Designing a minibinder for the copper-sensing repressor CsoR

The target is the copper-sensing transcriptional repressor CsoR from Eubacteriales.

Target sequence: MNSDKQKALQTLKTCRGQVEAIIKMLEDERYCIDISNQIIAAQGLLKKANKLILTQHMHHCLKEAASNEVERDVKIEEVVGIVNKLIDK

Starting minibinder: ESELERFFRFLLDNPEVSIDEAIEEVEKALRKTDPGSILAEFLRIILDRLRARRRERERERRRRSQ

Computed backbone of the complex, before any changes:
């Protein structure tokens, strides 16, 4: 597993632990603003993990397109598809 | 980090970017990239697709206002 995938995995494990903590805050009837702030922090962790996954995938597609003319068009379309998704949100 | 990687990170870091802004960023990246390189080829394909998407959005806008 490469460095970006390892970082994404660790980030997701951290997010899982944070979600577990948020559930406990709800069960303990903690102040709602404190709970909301922890939810926002968890969203940031998911965004970080998604950035790592998409960046690694884009690097892979570029490597494949550069080294394999047969797969070049397919890999370019995958990158274009990601770009379109990011713009059309 | 290549210009294509920089463009991709720009999109990830700026979720509110418009299609016009994305086109400008690709045009900037192309100006910084060797025109004969495979990176320039990728950037030109992305640019063509963004310009096509912009034209499609303009046609949709005109239909709605009619």
């Amino acid at each position: 597993m490469n460095s970006d995938k390892q970082k994404a995995l660790q980030t997701l494990k951290t997010c899982r632990g944070q979600v577990e903590a948020i559930i406990k805050m709800l069960e303990d009837e903690r102040y709602c603003i404190d709970i909301s702030n922890q939810i926002i922090a968890a969203q940031g962790l998911l965004k970080k993990a998604n950035k790592l996954i998409l960046t690694q995938h884009m690097h892979h597609c570029l490597k494949e397109a550069a080294s394999n003319e047969v797969e070049r068009d397919v890999k370019i379309e995958e990158v274009v598809g990601i770009v379109n998704k990011l713009i059309d949100k | 980090e290549s210009e294509l990687e920089r463009f991709f990170r720009f999109l990830l870091d700026n979720p509110e970017v418009s299609i016009d802004e994305a086109i400008e960023e690709v045009e900037k990246a192309l100006r910084k990239t060797d025109p004969g390189s495979i990176l320039a080829e990728f950037l030109r394909i992305i640019l063509d697709r963004l310009r096509a998407r912009r034209r499609e959005r303009e046609r949709e806008r005109r239909r709605r206002s009619q």

All structures and binding effects described here are computed predictions, not measurements.

1. Phe7Gln/Leu50Lys is predicted to bind worse than the starting design, our first baseline. The binder's Phe7 rests on the target's Val83, and its Leu50 on the target's Ile87. The mutant has no reliable modelled pose, but polar side chains are plausibly poor partners for these greasy residues. Neither substitution is kept.

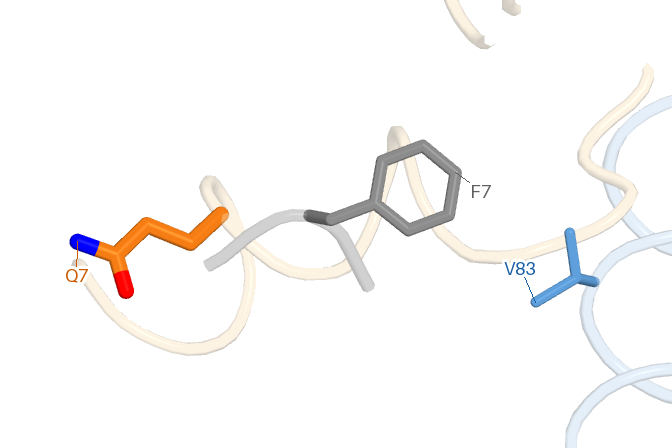
Phe7Gln overlaid on the baseline pose near Val83, with the old side chain gray, the new one orange and target residues blue. Throughout, dashed lines are the polar contacts of just the one model drawn; some don't hold up in repeat predictions, and the text doesn't count them.

2. Glu5Trp/Ile46Trp is predicted to impair binding and is dropped. In the baseline, Glu5 lies against the target's Met58 and hydrogen-bonds to His59, while Ile46 touches Val83. The model cannot place the mutant with confidence. Tryptophan may be too bulky at either site, and it removes the acidic group beside His59.

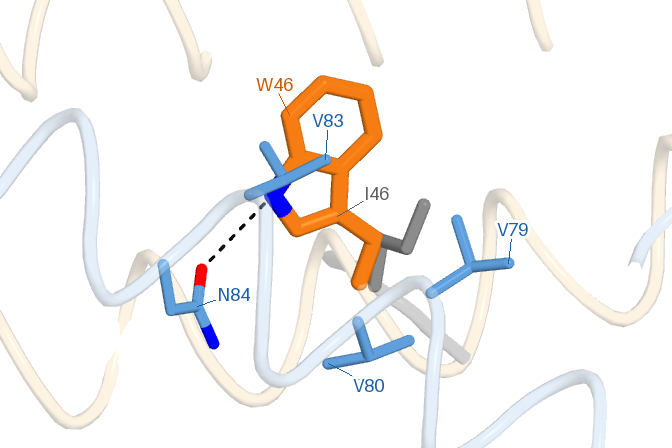
Ile46Trp beside the target's Val79, Val80, Val83 and Asn84.

3. Leu50Tyr/Arg53Met/Arg57Glu is less likely to bind, by the model, so the baseline stands. Both arginines form salt bridges with the target's Asp88, and Leu50 covers Ile87. No dependable pose emerges, but replacing two positive charges with a neutral and a negative one probably suits Asp88 poorly.

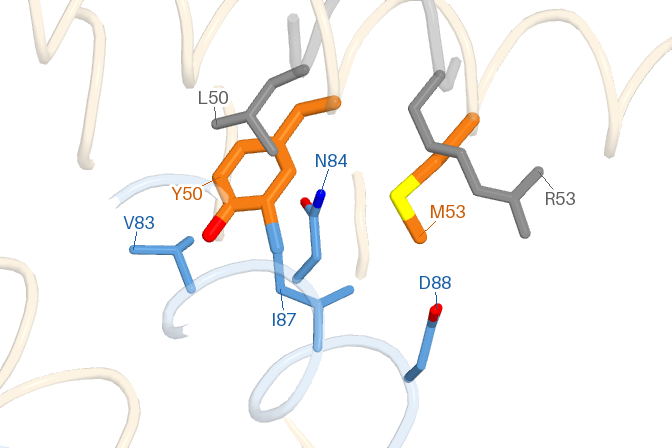
Leu50Tyr/Arg53Met with the target's Val83, Asn84, Ile87 and Asp88.

4. Phe8Ile/Leu39Ile is predicted to bind better and becomes the baseline. On the binder's first helix, Phe8 sits against the target's Leu54, Met58, Ile82 and Leu86, whereas Ile8 only grazes Met58 and Val83. Meanwhile, Ile39 on the third helix gains a contact with the target's Leu62, and the binder's Leu4 reaches Val79. The smaller residue at 8 may let the helices settle differently, though the two effects cannot be separated.

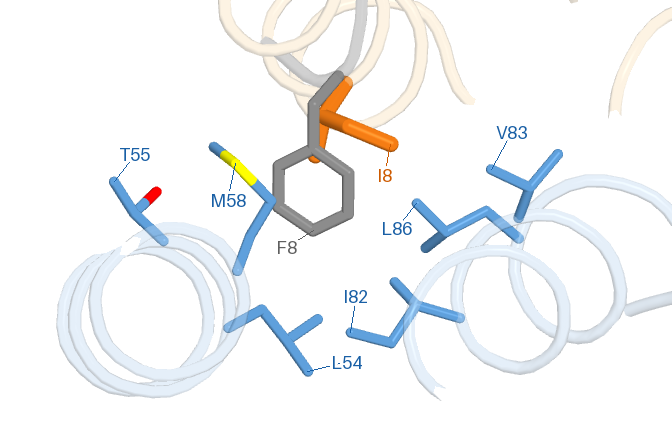
Phe8Ile among the target's Leu54, Met58, Ile82, Val83 and Leu86.

5. Glu41Ile/Ile45Phe leaves predicted binding about the same and is not adopted. Glu41 pairs with the target's Arg72 and touches Ile76, but also sits near the negative Asp73. Isoleucine gives up both the attraction and the repulsion, which may roughly cancel, and only brushes Arg72 and Ile76. Phe45 meets Ile76 as Ile45 does, and the binder's Leu4 picks up Met58.

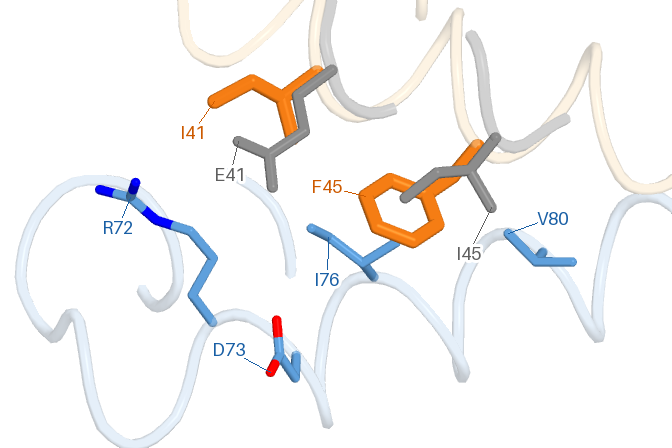
Glu41Ile/Ile45Phe near the target's Arg72, Asp73, Ile76 and Val80.

6. With Pro15Ile/Arg49Ala, the design is predicted to bind far worse, and the pair is discarded. The backbone of Pro15, in a binder loop, hydrogen-bonds to the target's Lys89. Arg49 both pairs with the target's Glu77 and lies across Val80, and alanine is too short and uncharged to take over those jobs. Losing proline may also loosen the loop, but the mutant's pose is too uncertain to tell.

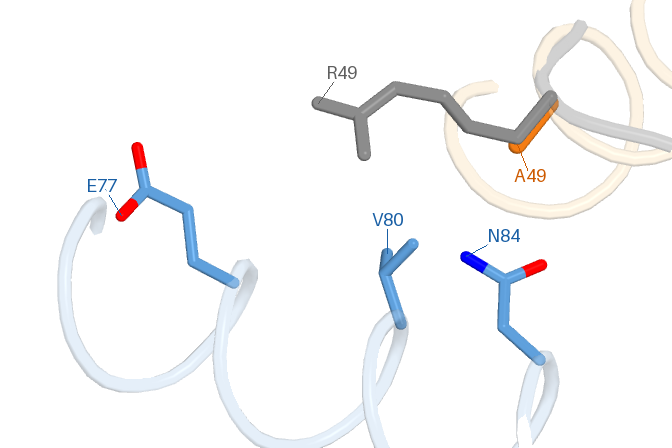
Arg49Ala facing the target's Glu77, Val80 and Asn84.

7. Leu12Glu/Ile46Tyr/Leu50Tyr is much less likely to bind, by the model, and is set aside. In the baseline, Leu12 contacts the target's Lys51 and Leu86, Ile46 contacts Val83, and Leu50 skims Ile87. With no trustworthy new pose, the cause is a guess: glutamate brings charge to a greasy contact, and the tyrosines may crowd the third helix's binding face.

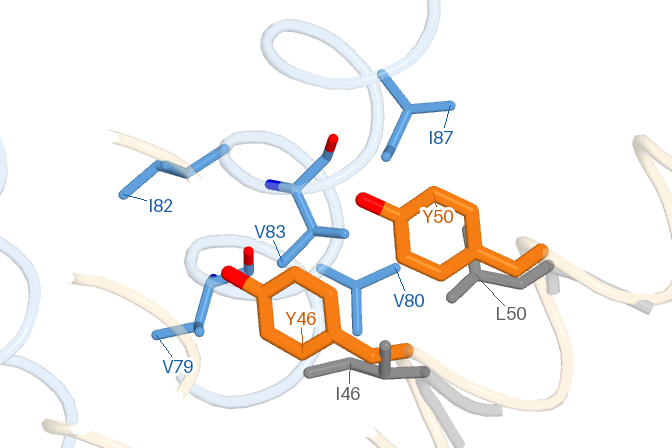
Ile46Tyr/Leu50Tyr overlaid on the baseline pose by the target's Val79, Val80, Val83 and Ile87.

8. Glu5Thr/Leu11Met is predicted to impair binding severely, so nothing carries forward. Glu5 lies along the target's Met58, His59 and Leu62 and hydrogen-bonds to the histidine, while Leu11 nestles against Val83, Leu86 and Ile87. The model finds no convincing placement for the mutant. Threonine may be a weaker partner for His59, or flexible methionine may fit less snugly than leucine.

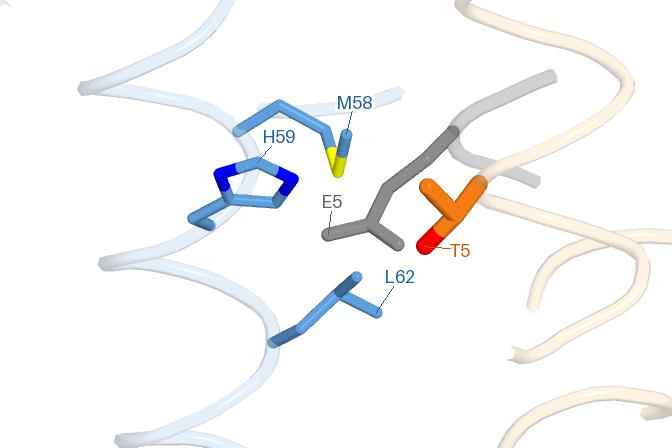
Glu5Thr next to the target's Met58, His59 and Leu62.

9. Ile8Leu/Glu16Asp/Arg53Lys is predicted to improve binding, and all three substitutions join the baseline. Leu8 settles against the target's Leu54 and Met58, where isoleucine makes only glancing contact, and leucine generally suits a helix better too. Lys53 keeps the salt bridge to the target's Asp88 and adds contact with Ile87. Asp16 just reaches the target's Lys89. Any of these could contribute, offsetting some lost packing between the binder's Glu5 and His59.

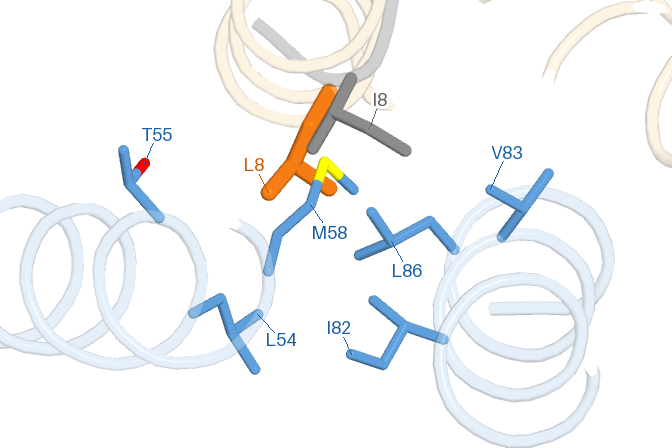
Ile8Leu among the target's Leu54, Thr55, Met58, Val83 and Leu86.

10. Leu11Val/Ile19Val is predicted to bind worse and is not retained. Leu11 touches the target's Val83 and Leu86, while the shorter valine trades Val83 for Ile87. Position 19, on the second helix, scarcely meets Ile87 either way. New contacts appear elsewhere, including the binder's Leu8 with Val79 and Ala22 with Ile87, so the contacts give no clear answer. Losing Val83 or thinning the binder's core may matter.

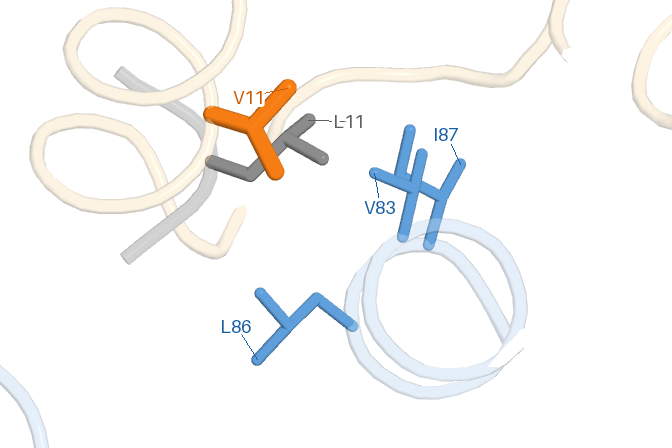
Leu11Val against the target's Val83, Leu86 and Ile87.

11. Glu41Arg/Lys53Arg is less likely to bind, by the model, and the baseline is unchanged. Arg41 gains a salt bridge to the target's Asp73, but now faces Arg72 with a like charge. Arg53 still pairs with Asp88 and loses Ile87, which the binder's Leu11 and Leu50 pick up. The repulsion from Arg72 is one possible cause.

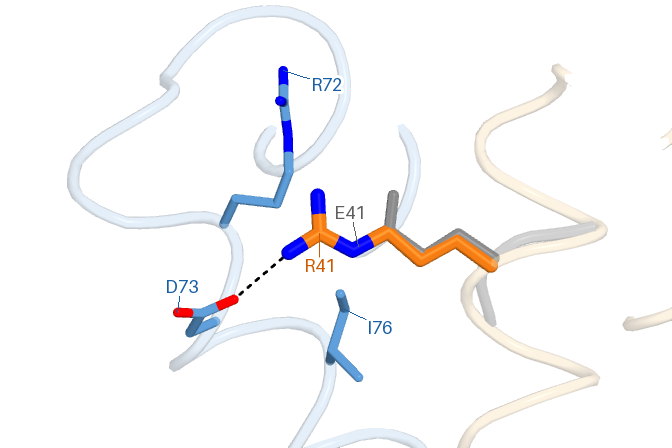
Glu41Arg beside the target's Arg72, Asp73 and Ile76.

12. Ser2Asp/Glu5Leu is predicted to impair binding and is left behind. Position 2 hardly touches the target's Leu62 before or after. Leu5 spreads over Met58, His59 and Leu62 but cannot make glutamate's hydrogen bond to His59. The binder's Leu11 and Leu50 also gain Ile87, so the result hints that this polar link is worth more than extra greasy contact.

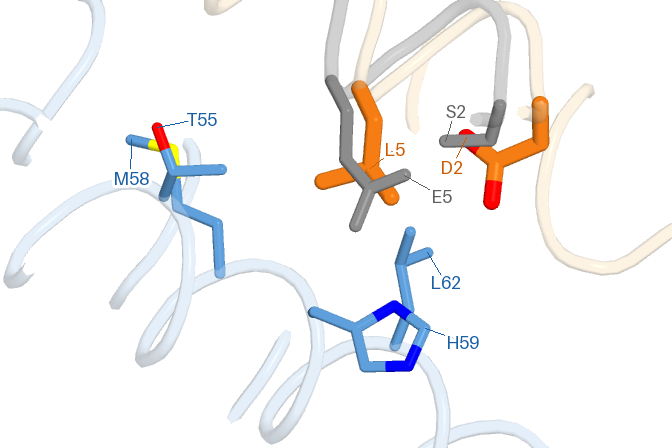
Ser2Asp/Glu5Leu near the target's Thr55, Met58, His59 and Leu62.

13. Ile19Phe/Arg57Ala is predicted to bind much worse, and neither substitution stays. Phe19 makes fuller contact with the target's Ile87 than isoleucine does, as do the binder's Leu11 and Leu50. Ala57, however, loses the salt bridge to Asp88 and has no steady partner. That loss could be responsible, as could the strain of fitting a ring between the binder's helices.

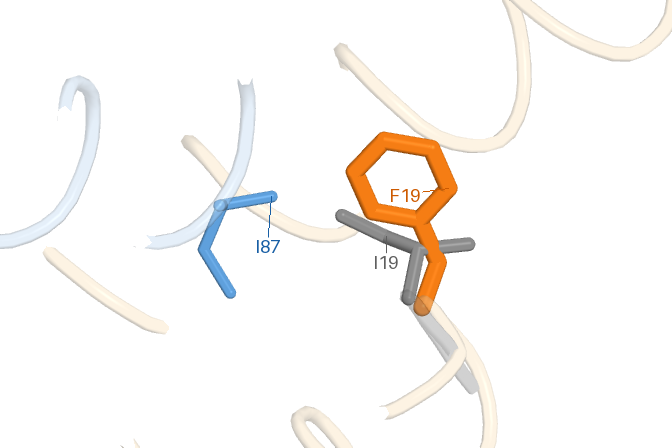
Ile19Phe next to the target's Ile87.

14. Glu5Asp/Ile45Asn is more likely to bind, by the model, and takes over as the baseline. Asp5 preserves the hydrogen bond to the target's His59, and the shorter acid also lies against Met58 and His59. Asn45 still touches Ile76, and the neighboring binder residue Ile46 gains Val80. A closer fit at either site might explain the gain.

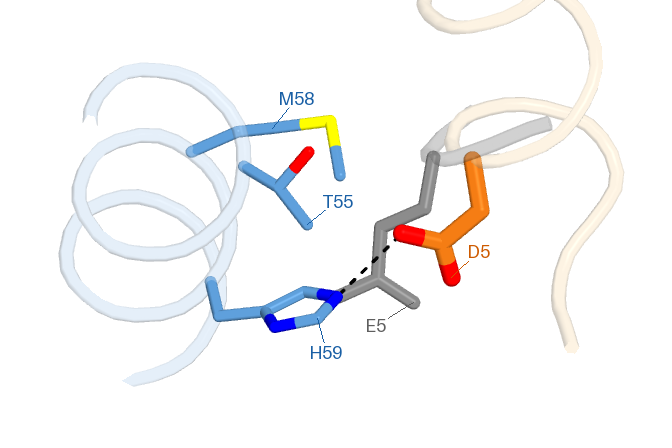
Glu5Asp with the target's Thr55, Met58 and His59.

15. Ile38Leu/Phe42Val is predicted to improve binding, and both are carried forward. Phe42 spans the target's Leu62, Ala65, Lys75, Ile76 and Val79, and valine keeps only Ile76 and Val79. Position 38 shifts from Ala65 and Arg72 to Leu62, Ala65, Ala66 and Ile76, suggesting that leucine fills space the ring vacates. Elsewhere on the binder, Leu8 gains Thr55 and Lys53 regains Ile87, while Asp5 leaves Met58 and Ile39 leaves Leu62.

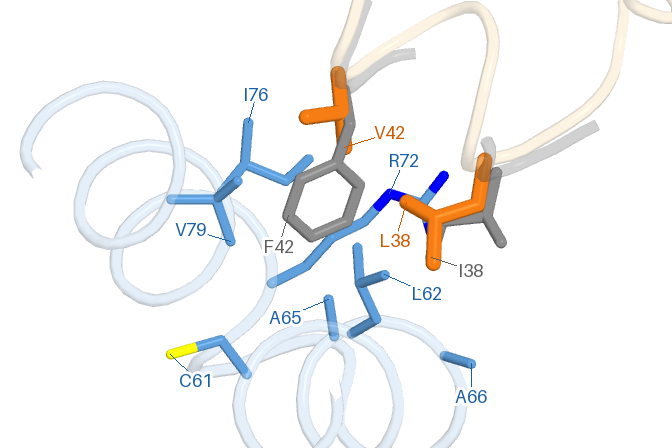
Ile38Leu/Phe42Val among the target's Leu62, Ala65, Ala66, Ile76 and Val79.

16. Leu8Phe/Asp13Glu makes little difference to predicted binding, so the baseline holds. Phe8 keeps the target's Met58 and swaps Thr55 for Val79, Ile82 and Val83, while the binder's Lys53 slips off Ile87. Either acid at 13 forms the salt bridge with the target's Lys51. The ring appears tolerated here, though its wider reach brings no evident benefit.

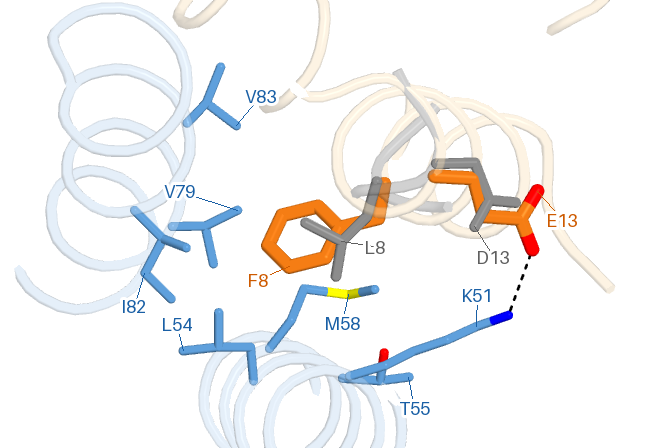
Leu8Phe/Asp13Glu near the target's Lys51, Thr55, Met58, Val79, Ile82 and Val83.

The best design is mutant 15, which has a confidently modelled interface and is predicted to bind far better than the start. It carries Glu5Asp/Phe8Leu/Glu16Asp/Ile38Leu/Leu39Ile/Phe42Val/Ile45Asn/Arg53Lys.

Final sequence: ESELDRFLRFLLDNPDVSIDEAIEEVEKALRKTDPGSLIAEVLRNILDRLRAKRRERERERRRRSQ

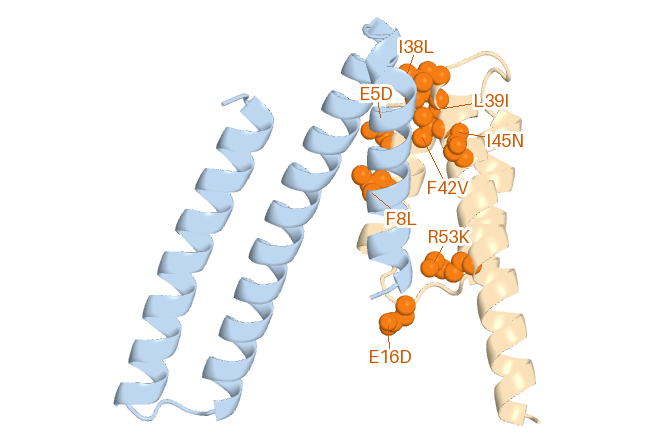
The final complex, with the target pale blue, the binder pale orange and side chains that differ from the start as orange spheres.

Every mutant combines substitutions, so preferences at single positions remain inferences. Overall, the predictions favor covering CsoR's hydrophobic helical face with mostly medium-sized, nonpolar side chains. On the binder's first helix, Leu4 and Leu8 cover the target's Met58, and Phe7, Leu11 and Leu12 cover Val83 and Leu86. On the third, Leu38 and Val42 share the patch around the target's Leu62, Ala65, Ile76 and Val79, while Ile46 and Leu50 meet Val80, Val83 and Ile87. Position 45 is more forgiving and accepts asparagine.

Around this core, the model favors matched polar partners: an acid at binder position 5 for the target's His59, another at 13 for Lys51, Arg49 for Glu77, and Lys53 for Asp88. Glu41 pairs with the target's Arg72 but seems less essential. Arg57 is worth keeping, although it shows no steady contact in the final model.

The predictions argue against large aromatics at binder positions 46 and 50, polar replacements at 7, 12 and 50, a positive charge at 41, and removing the acid at 5 or the arginines at 49 and 57. Extra bulk and extra contact are no guarantee of better predicted binding.